Engineer: The target is a DUF6894 domain-containing protein from Methylobacteriaceae, possibly just one domain of it. Its sequence is: MARYRFHATNGYACVFDAQGKDIRVPARLVRRADEVAQAVMSSLDDQEDWSQWHVSVHDLSGRRVLVKPFVSG

The binder is a nanobody, numbered sequentially along its chain rather than by an antibody scheme. It starts as: QVQLVESGGGSVQPGGSLRLSCVVSGYTISKYDHGWFRQVPGKGLEWVSGIDGKNGTTYYADSVKGRFTISQDNAKNTVYLQMNSLKPEDTAMYYCAALRPLGEGLFLIDYWGKGTQVTVSS

Modelled complex:
Amino acid sequence: MARYRFHATNGYACVFDAQGKDIRVPARLVRRADEVAQAVMSSLDDQEDWSQWHVSVHDLSGRRVLVKPFVSG
Amino acid sequence: QVQLVESGGGSVQPGGSLRLSCVVSGYTISKYDHGWFRQVPGKGLEWVSGIDGKNGTTYYADSVKGRFTISQDNAKNTVYLQMNSLKPEDTAMYYCAALRPLGEGLFLIDYWGKGTQVTVSS
């Protein structure tokens, strides 16, 4: 089990994950990334273009381990 | 009209201490959240610490827990970062930011200061 931070950005705006989340199995990283994307979309303006947003998942050393777009093709 | 002005940076030896200040104008700090971020040239922005302006709850990155303390003085409309036991890896430009909480520990960065340089070296 390790802790990861789930940040979100479109290149202009930045959402920081100050708390992070403990993830027991690596496959759950994708599920949490989707949860963060949903939280951001529900909290910000409905008129935002989500196609440029992604979740960037980092371990505690700062290494990026996953990048997931808000909107899947 | 909104301004966040950082100060208190400088050069110190390892093990030393500095206190950063972020003087805010244009709004009342007790109604909003604030945080400190840092950036080493050529590296990405790193979150350091945050404070909930309404209830005073504080948050820290693991790399600074036990060494740094964020606080605020509502009468002076100022946010502070007390940095103790400084290490060379703490060398960075430090920025104060106004934050909007989105829940679950997620924060949108609304406004930034110009930064104050902290250098830790022998």

What site does it cover?

Analyst: The site centres on a target strand running from Cys14 to Asp17 and the loop after it, with Ala18 and Gln19. Alongside lies a helix carrying Arg32, Val36 and Ser43, followed by Leu44. All structures and changes in binding here come from computation, not measurement.

The binder's CDR3 runs along that strand, with Gly105, Phe107 and Ile109 making backbone hydrogen bonds to the target's Ala18, Phe16 and Cys14 respectively. Its Leu102, Leu106 and Leu108 lie against the strand and the helix region, and its Glu104 forms a salt bridge with Arg32. From the framework, Phe37 and Trp47 rest on the target's Phe16.

Engineer: Each trial is compared with the baseline, meaning the best design so far. What happens with G105K, in CDR3?

Analyst: It ranks worse. Lysine keeps glycine's backbone hydrogen bond to the target's Ala18 and adds contact with Gln19, but the binder's Trp47 loses touch with Ala18. A side chain here may nudge the loop out of its preferred fit.

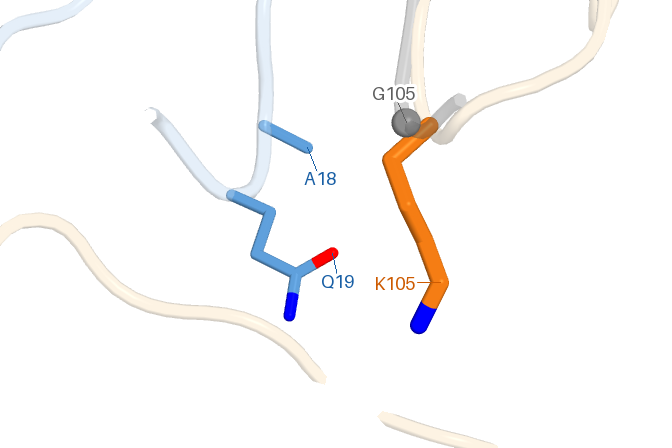
G105K is shown beside Ala18 and Gln19, with the old side chain in gray, the new one in orange and target residues in blue. Throughout, dashed lines are the polar contacts of just the one model drawn; the description keeps to bonds found in a majority of the models.

Engineer: And I109W, further along CDR3?

Analyst: The modelled interface deteriorates sharply. Isoleucine sits against the target's Cys14 and bonds to its backbone, whereas the tryptophan variant has no reliable placement on the target. The large ring is probably more than this position can house.

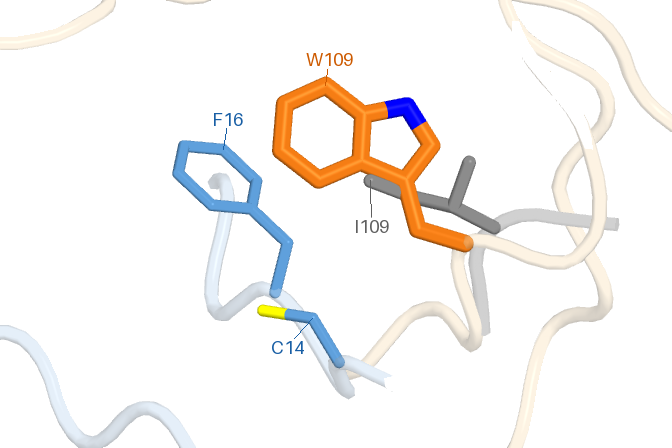
I109W is shown with the target's Cys14 and Phe16.

Engineer: How do G105Y and L108H fare together?

Analyst: The pair is predicted to be severely damaging. In the baseline, Gly105 bonds to the target's Ala18, and Leu108 lies against Val15 and Leu44. No dependable binding arrangement emerges for the variant. Added bulk at 105 or polarity at 108 could be responsible, and this trial cannot separate them.

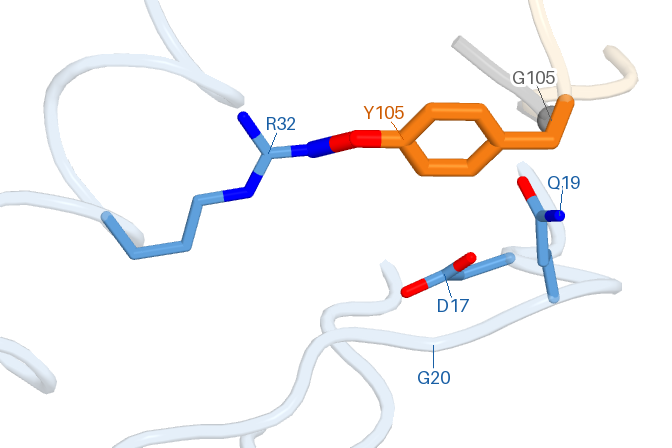
G105Y is shown among the target's Asp17, Gln19, Gly20 and Arg32.

Engineer: What about F107L, in the middle of the paired stretch?

Analyst: It ranks better and becomes the baseline. Like phenylalanine, leucine makes the backbone hydrogen bond to the target's Phe16 and rests against Ala18. Those unchanged contacts don't explain the gain, though a smaller hydrophobic side chain may settle more easily between the target and the binder's framework.

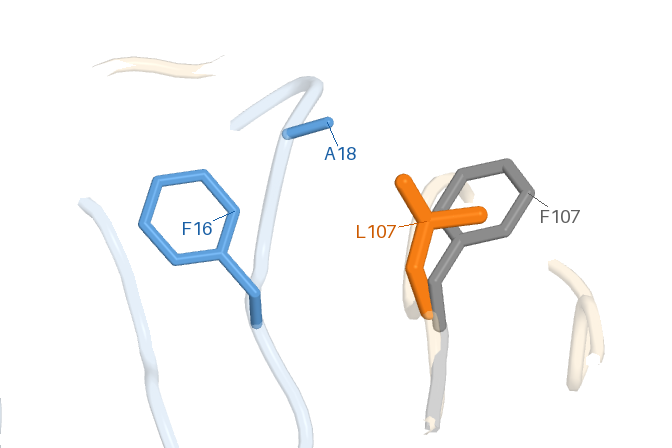
F107L is shown with the target's Phe16 and Ala18.

Engineer: From that leucine, what does L107Y do?

Analyst: The modelled interface deteriorates, so leucine stays. Tyrosine preserves the bond to the target's Phe16 and the contact with Ala18, but the binder's framework Leu45 no longer meets Phe16. With leucine ahead of both aromatic residues, a plausible reading is that a ring crowds this spot.

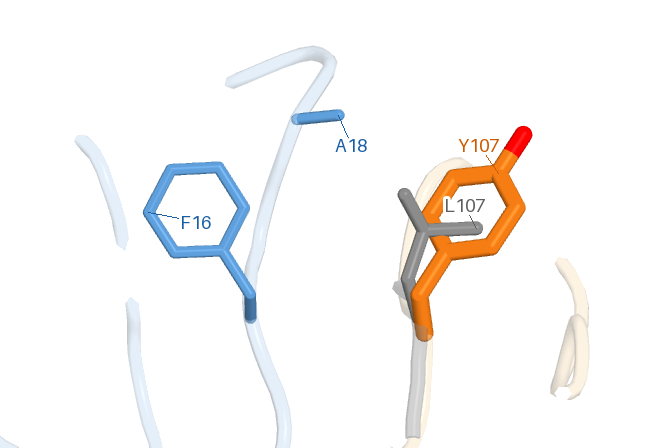
L107Y is shown with the target's Phe16 and Ala18.

Engineer: Next door, what is the effect of L106P?

Analyst: It ranks far worse. Leu106 nestles against the target's Asp17 and Val36, spanning strand and helix, while the proline variant cannot be placed with confidence. Proline has less reach and restricts the backbone, which could disturb the hydrogen bonds on either side.

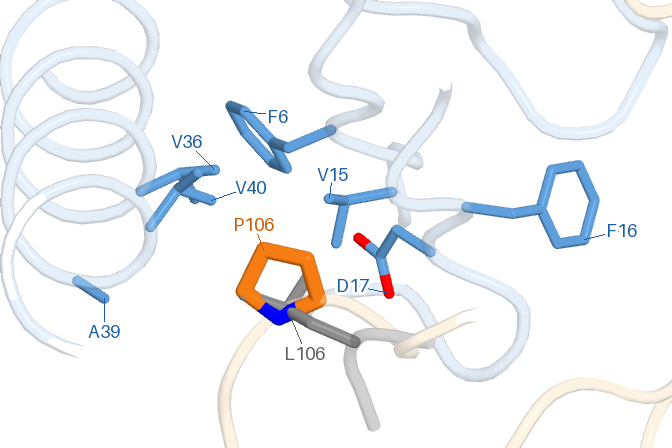
L106P is shown with target residues including Val15, Asp17 and Val36.

Engineer: How does I109K turn out?

Analyst: This substitution is predicted to be highly damaging. Isoleucine holds the backbone bond to the target's Cys14, and with lysine the complex has no trustworthy arrangement. A flexible, charged side chain probably suits the nonpolar surroundings of Cys14 and Phe16 poorly.

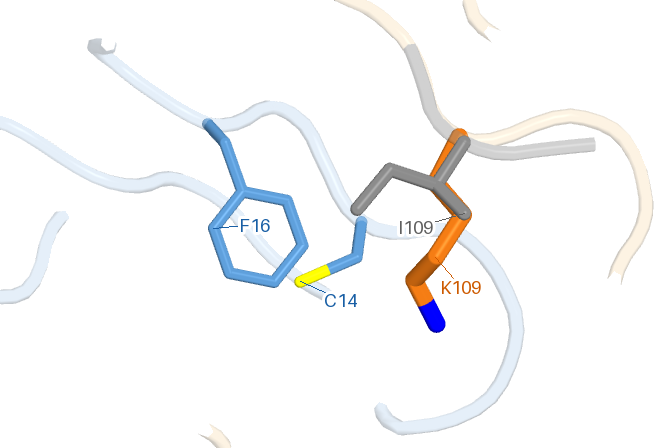
I109K is shown with the target's Cys14 and Phe16.

Engineer: What comes of G105A, which adds only a methyl group?

Analyst: It ranks worse. The bond to the target's Ala18 survives, and the methyl touches Gln19. Since both alanine and lysine fall short, charge and length are unlikely to be the whole problem. The loop may need a backbone shape that glycine adopts most easily, or there may be little room for any side chain.

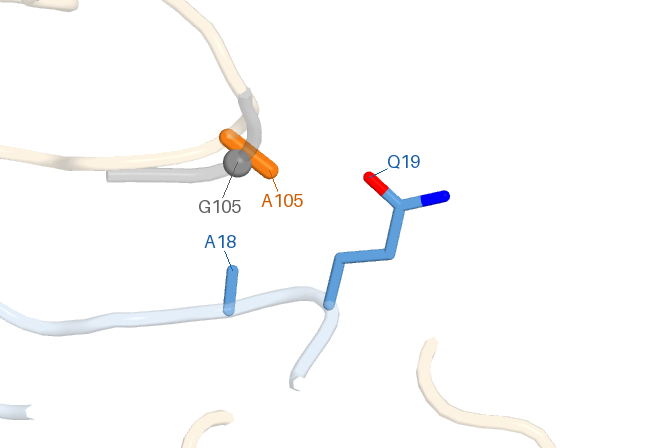
G105A is shown with the target's Ala18 and Gln19.

Engineer: Suppose G105K is combined with L108M?

Analyst: The modelled interface deteriorates. Lys105 again keeps the bond to the target's Ala18 and touches Gln19. Met108 retains leucine's contact with Val15 but gives up Leu44. G105K is already unfavorable alone on the starting design, so methionine's own effect remains unclear.

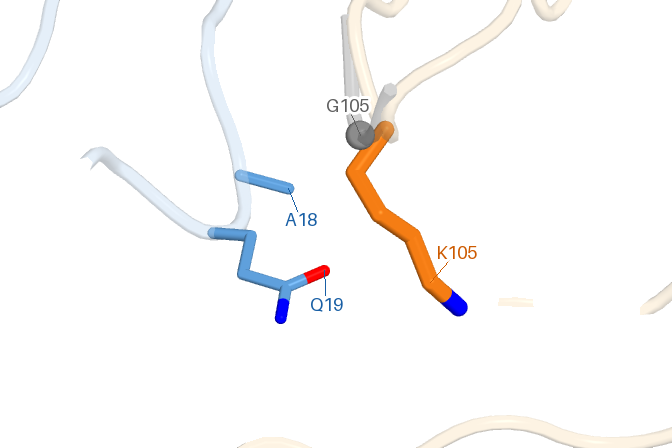
G105K is shown with the target's Ala18 and Gln19.

Engineer: And L102M with G105S, both in CDR3?

Analyst: Together they rank much worse. Met102 stays on the target's Val15 but trades Ser43 for Val40. Ser105 keeps the Ala18 bond, touches Gln19, and adds hydrogen bonds to Asp17 and the Gln19 backbone. Extra hydrogen bonds do not guarantee a better design, perhaps because they displace water or strain the loop. Neither substitution can be singled out.

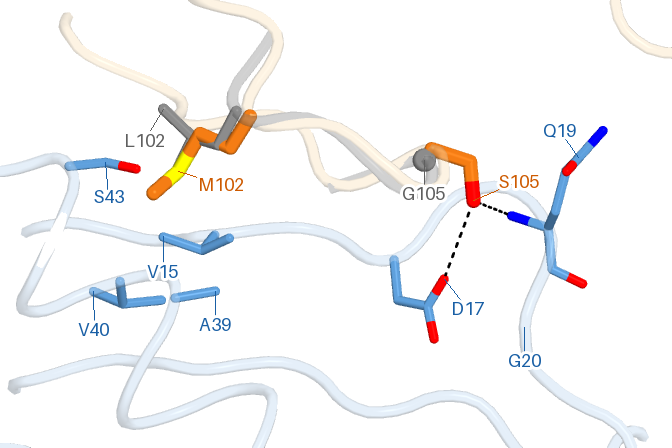
L102M and G105S are shown with target residues including Val15, Asp17, Gln19, Val40 and Ser43.

Engineer: What do L102R and I109N do as a pair?

Analyst: They are predicted to be very damaging. The baseline has Leu102 against the target's Val15 and Ser43, and Ile109 bonded to Cys14, but the variant finds no convincing position. Both substitutions put polar groups where hydrophobic ones sit, and either might be enough to upset the fit.

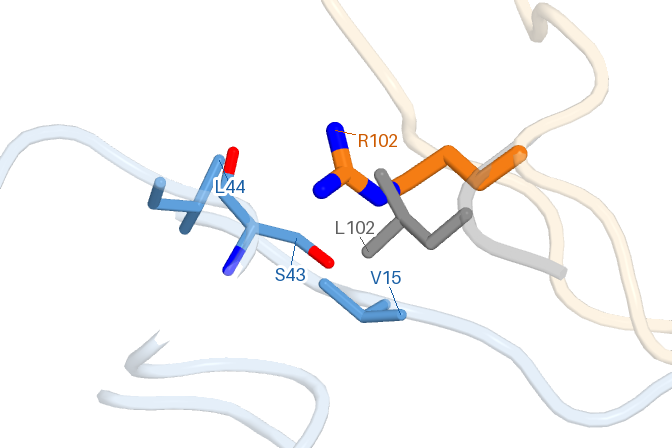
L102R is shown with the target's Val15, Ser43 and Leu44.

Engineer: Where does I109M land?

Analyst: It ranks worse. Methionine keeps the backbone bond to the target's Cys14 and also leans on that residue, while the binder's Leu108 loses Leu44. Unlike tryptophan or lysine, it leaves a recognizable interface. Isoleucine may lead because it is compact, hydrophobic and branched near the backbone, a shape that favors strands.

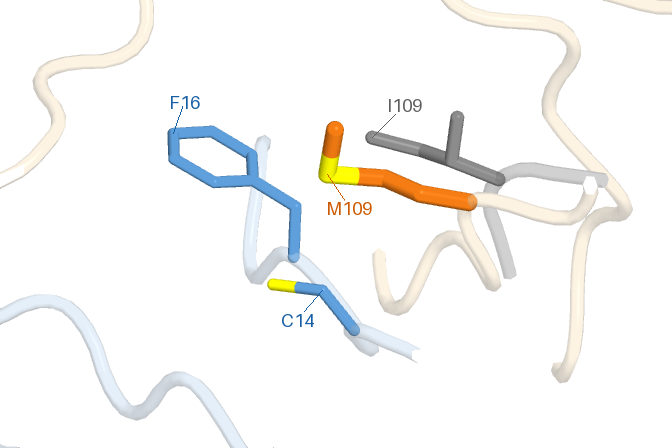
I109M is shown with the target's Cys14 and Phe16.

Engineer: What about the neighboring substitutions E104S and G105I?

Analyst: The modelled interface deteriorates badly. Glu104 pairs with the target's Arg32 and Gly105 with Ala18 in the baseline, but the variant's placement is too uncertain to describe. A branched residue replacing glycine is a likely suspect, given the earlier trials, although the two are not tested separately.

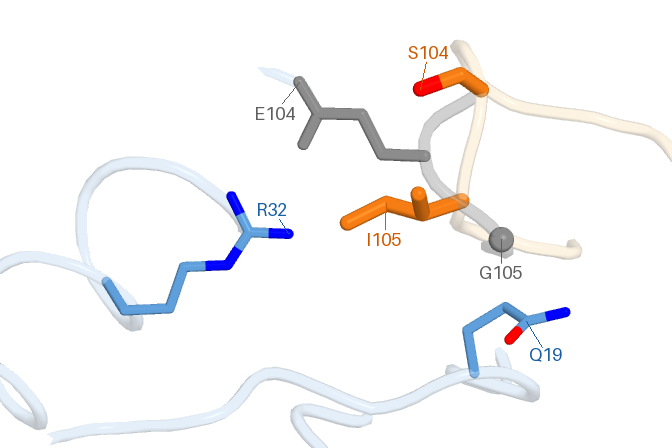
E104S and G105I are shown with the target's Gln19 and Arg32.

Engineer: How about D52N in CDR2, together with D110Y in CDR3?

Analyst: The pair is predicted to be strongly advantageous, and both substitutions join F107L in the baseline. Neither position touches the target consistently, before or after. Elsewhere, the binder's framework Gly44 gains a backbone hydrogen bond with the target's Ser61, and Ile109 gains contact with Phe16. Meanwhile the binder's Trp47 comes off Phe16, and its Leu108 leaves Val15 and Leu44.

The effect therefore looks indirect. Removing the negative charges or altering how CDR3 sits may let the binder settle differently, but the contacts don't establish a cause, and neither substitution earns the credit alone.

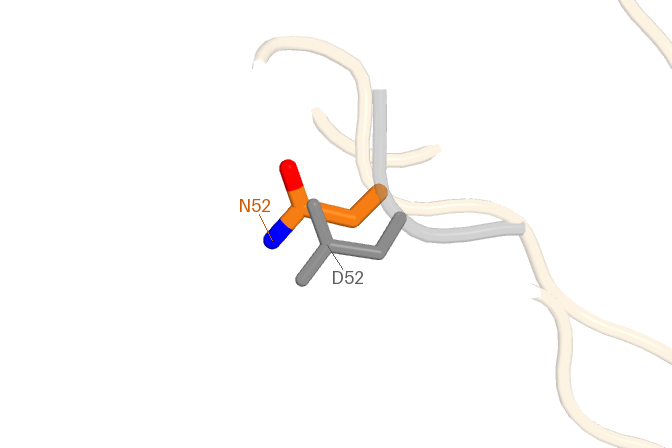
D52N is shown, with no target residue close enough to be drawn.

Engineer: On that baseline, what follows from R100Y and L107E in CDR3?

Analyst: That design ranks far worse. Arg100 donates a hydrogen bond to the backbone of the target's Ser43, and Leu107 bonds to Phe16 and rests on Ala18. With both replaced, no credible complex is predicted. Losing arginine's reach could matter, as could putting a charge into the hydrophobic spot at 107.

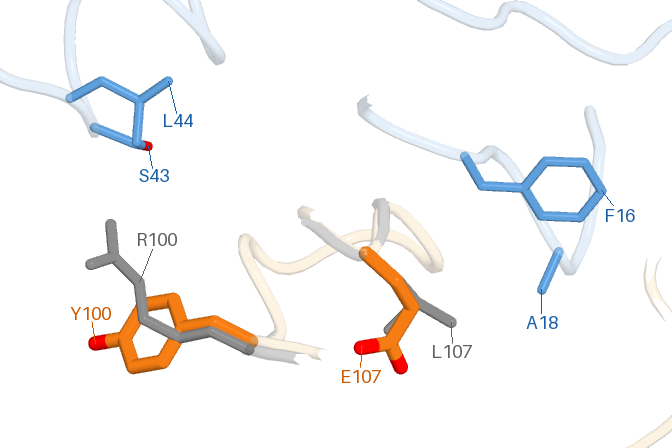
R100Y and L107E are shown with the target's Phe16, Ala18, Ser43 and Leu44.

Engineer: And G105N with L106I?

Analyst: A large deterioration of the modelled interface follows. In the baseline, Gly105 bonds to the target's Ala18 and Leu106 fits against Val15, Asp17 and Val36. The variant has no well-defined position. Isoleucine branches closer to the backbone than leucine and may fit differently, but the loss of glycine could also account for the result.

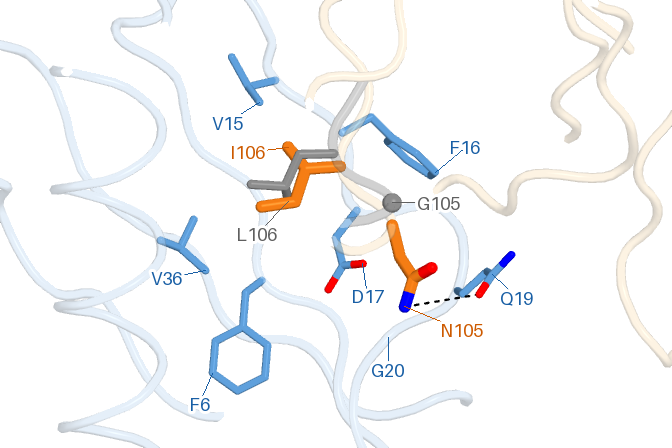
G105N and L106I are shown with target residues including Val15, Asp17, Gln19 and Val36.

Engineer: What is the outcome of E104I with G105S?

Analyst: It ranks worse. Ile104 gives up the salt bridge to the target's Arg32 and only grazes Gln19. Ser105 maintains the Ala18 bond and sits against Gln19, much as alanine and lysine do. The result fits a preference for glycine, though isoleucine may contribute.

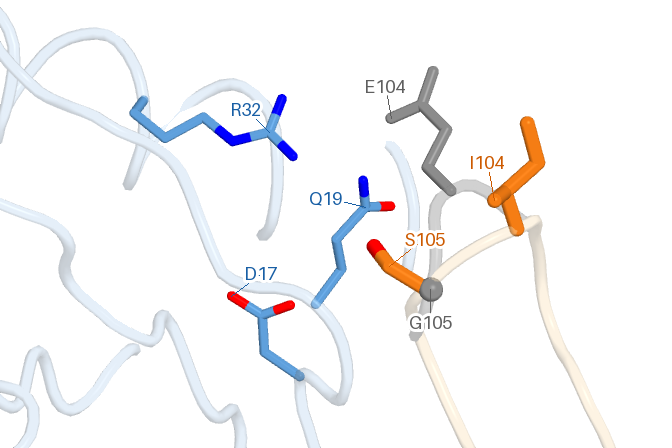
E104I and G105S are shown with the target's Asp17, Gln19 and Arg32.

Engineer: What does E104T do by itself?

Analyst: It is predicted to be tolerated, ranking about level, and the baseline keeps glutamate. The salt bridge to the target's Arg32 disappears, and threonine just brushes Gln19. That bridge apparently adds little, as is common when charged partners are exposed to water.

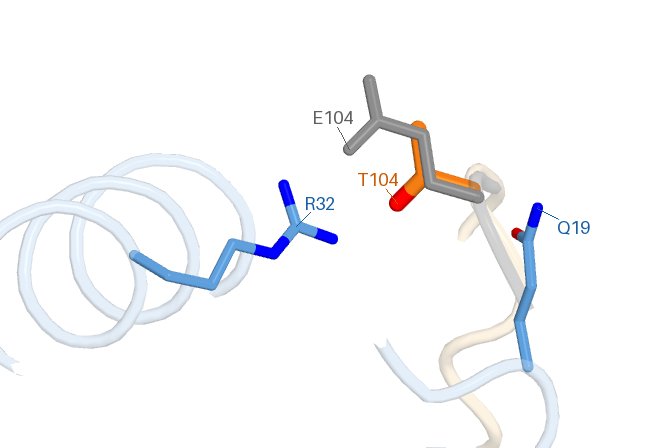
E104T is shown with the target's Gln19 and Arg32.

Engineer: And E104Q?

Analyst: The ranking is essentially unchanged, so glutamate stays. Glutamine is similar in size but neutral, and replaces the salt bridge with glancing contacts to the target's Gln19, Arg32 and Ala39. Along with threonine, it suggests that this position does not need a negative charge.

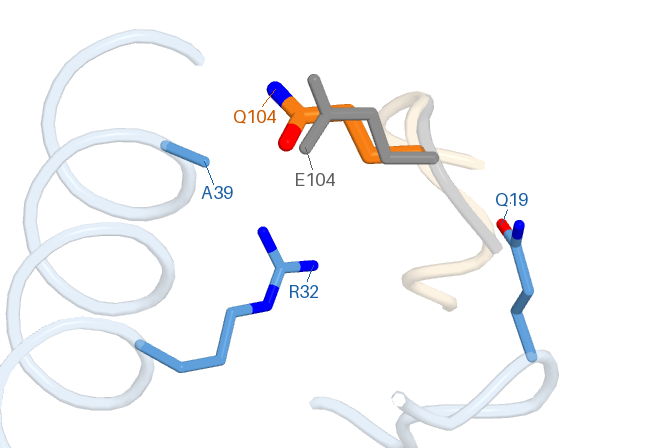
E104Q is shown with the target's Gln19, Arg32 and Ala39.

Engineer: Which design is best overall?

Analyst: The one carrying D52N, F107L and D110Y. It ranks far better than the start, and its interface is predicted with confidence. Its sequence is: QVQLVESGGGSVQPGGSLRLSCVVSGYTISKYDHGWFRQVPGKGLEWVSGINGKNGTTYYADSVKGRFTISQDNAKNTVYLQMNSLKPEDTAMYYCAALRPLGEGLLLIYYWGKGTQVTVSS

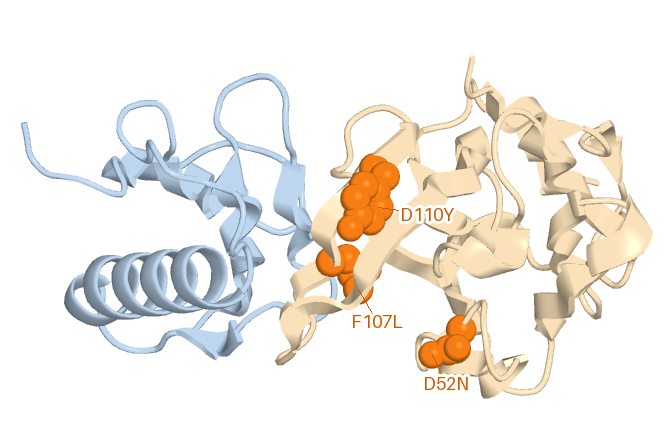
The whole final complex is shown with the target in pale blue, the binder in pale orange and the side chains that differ from the start as orange spheres.

Engineer: So what does this target want from a binder?

Analyst: The predictions favor a CDR3 that pairs backbone to backbone with the target's Cys14, Phe16 and Ala18, using side chains that leave this pairing comfortable. That means glycine at binder position 105, leucine rather than an aromatic ring at 107, and isoleucine at 109. Leu102 and Leu106 supply hydrophobic contact between the target's strand and helix, and Arg100 reaches the Ser43 backbone, although the evidence for keeping 100 and 102 comes only from paired substitutions.

In the modelled framework, Phe37 and Leu45 cover the target's Phe16, Trp47 meets Ala18, and Gly44 bonds to Ser61. Asn52 and Tyr110 are favored as a pair despite making no lasting contact, while position 104 accepts glutamate, threonine or glutamine.

The predictions argue against adding a side chain at 105, proline at 106, and bulky, charged or more flexible residues at 109. They also caution against judging a substitution by the contacts it adds, since fit along the target's strand appears to matter more than an extra hydrogen bond or the salt bridge.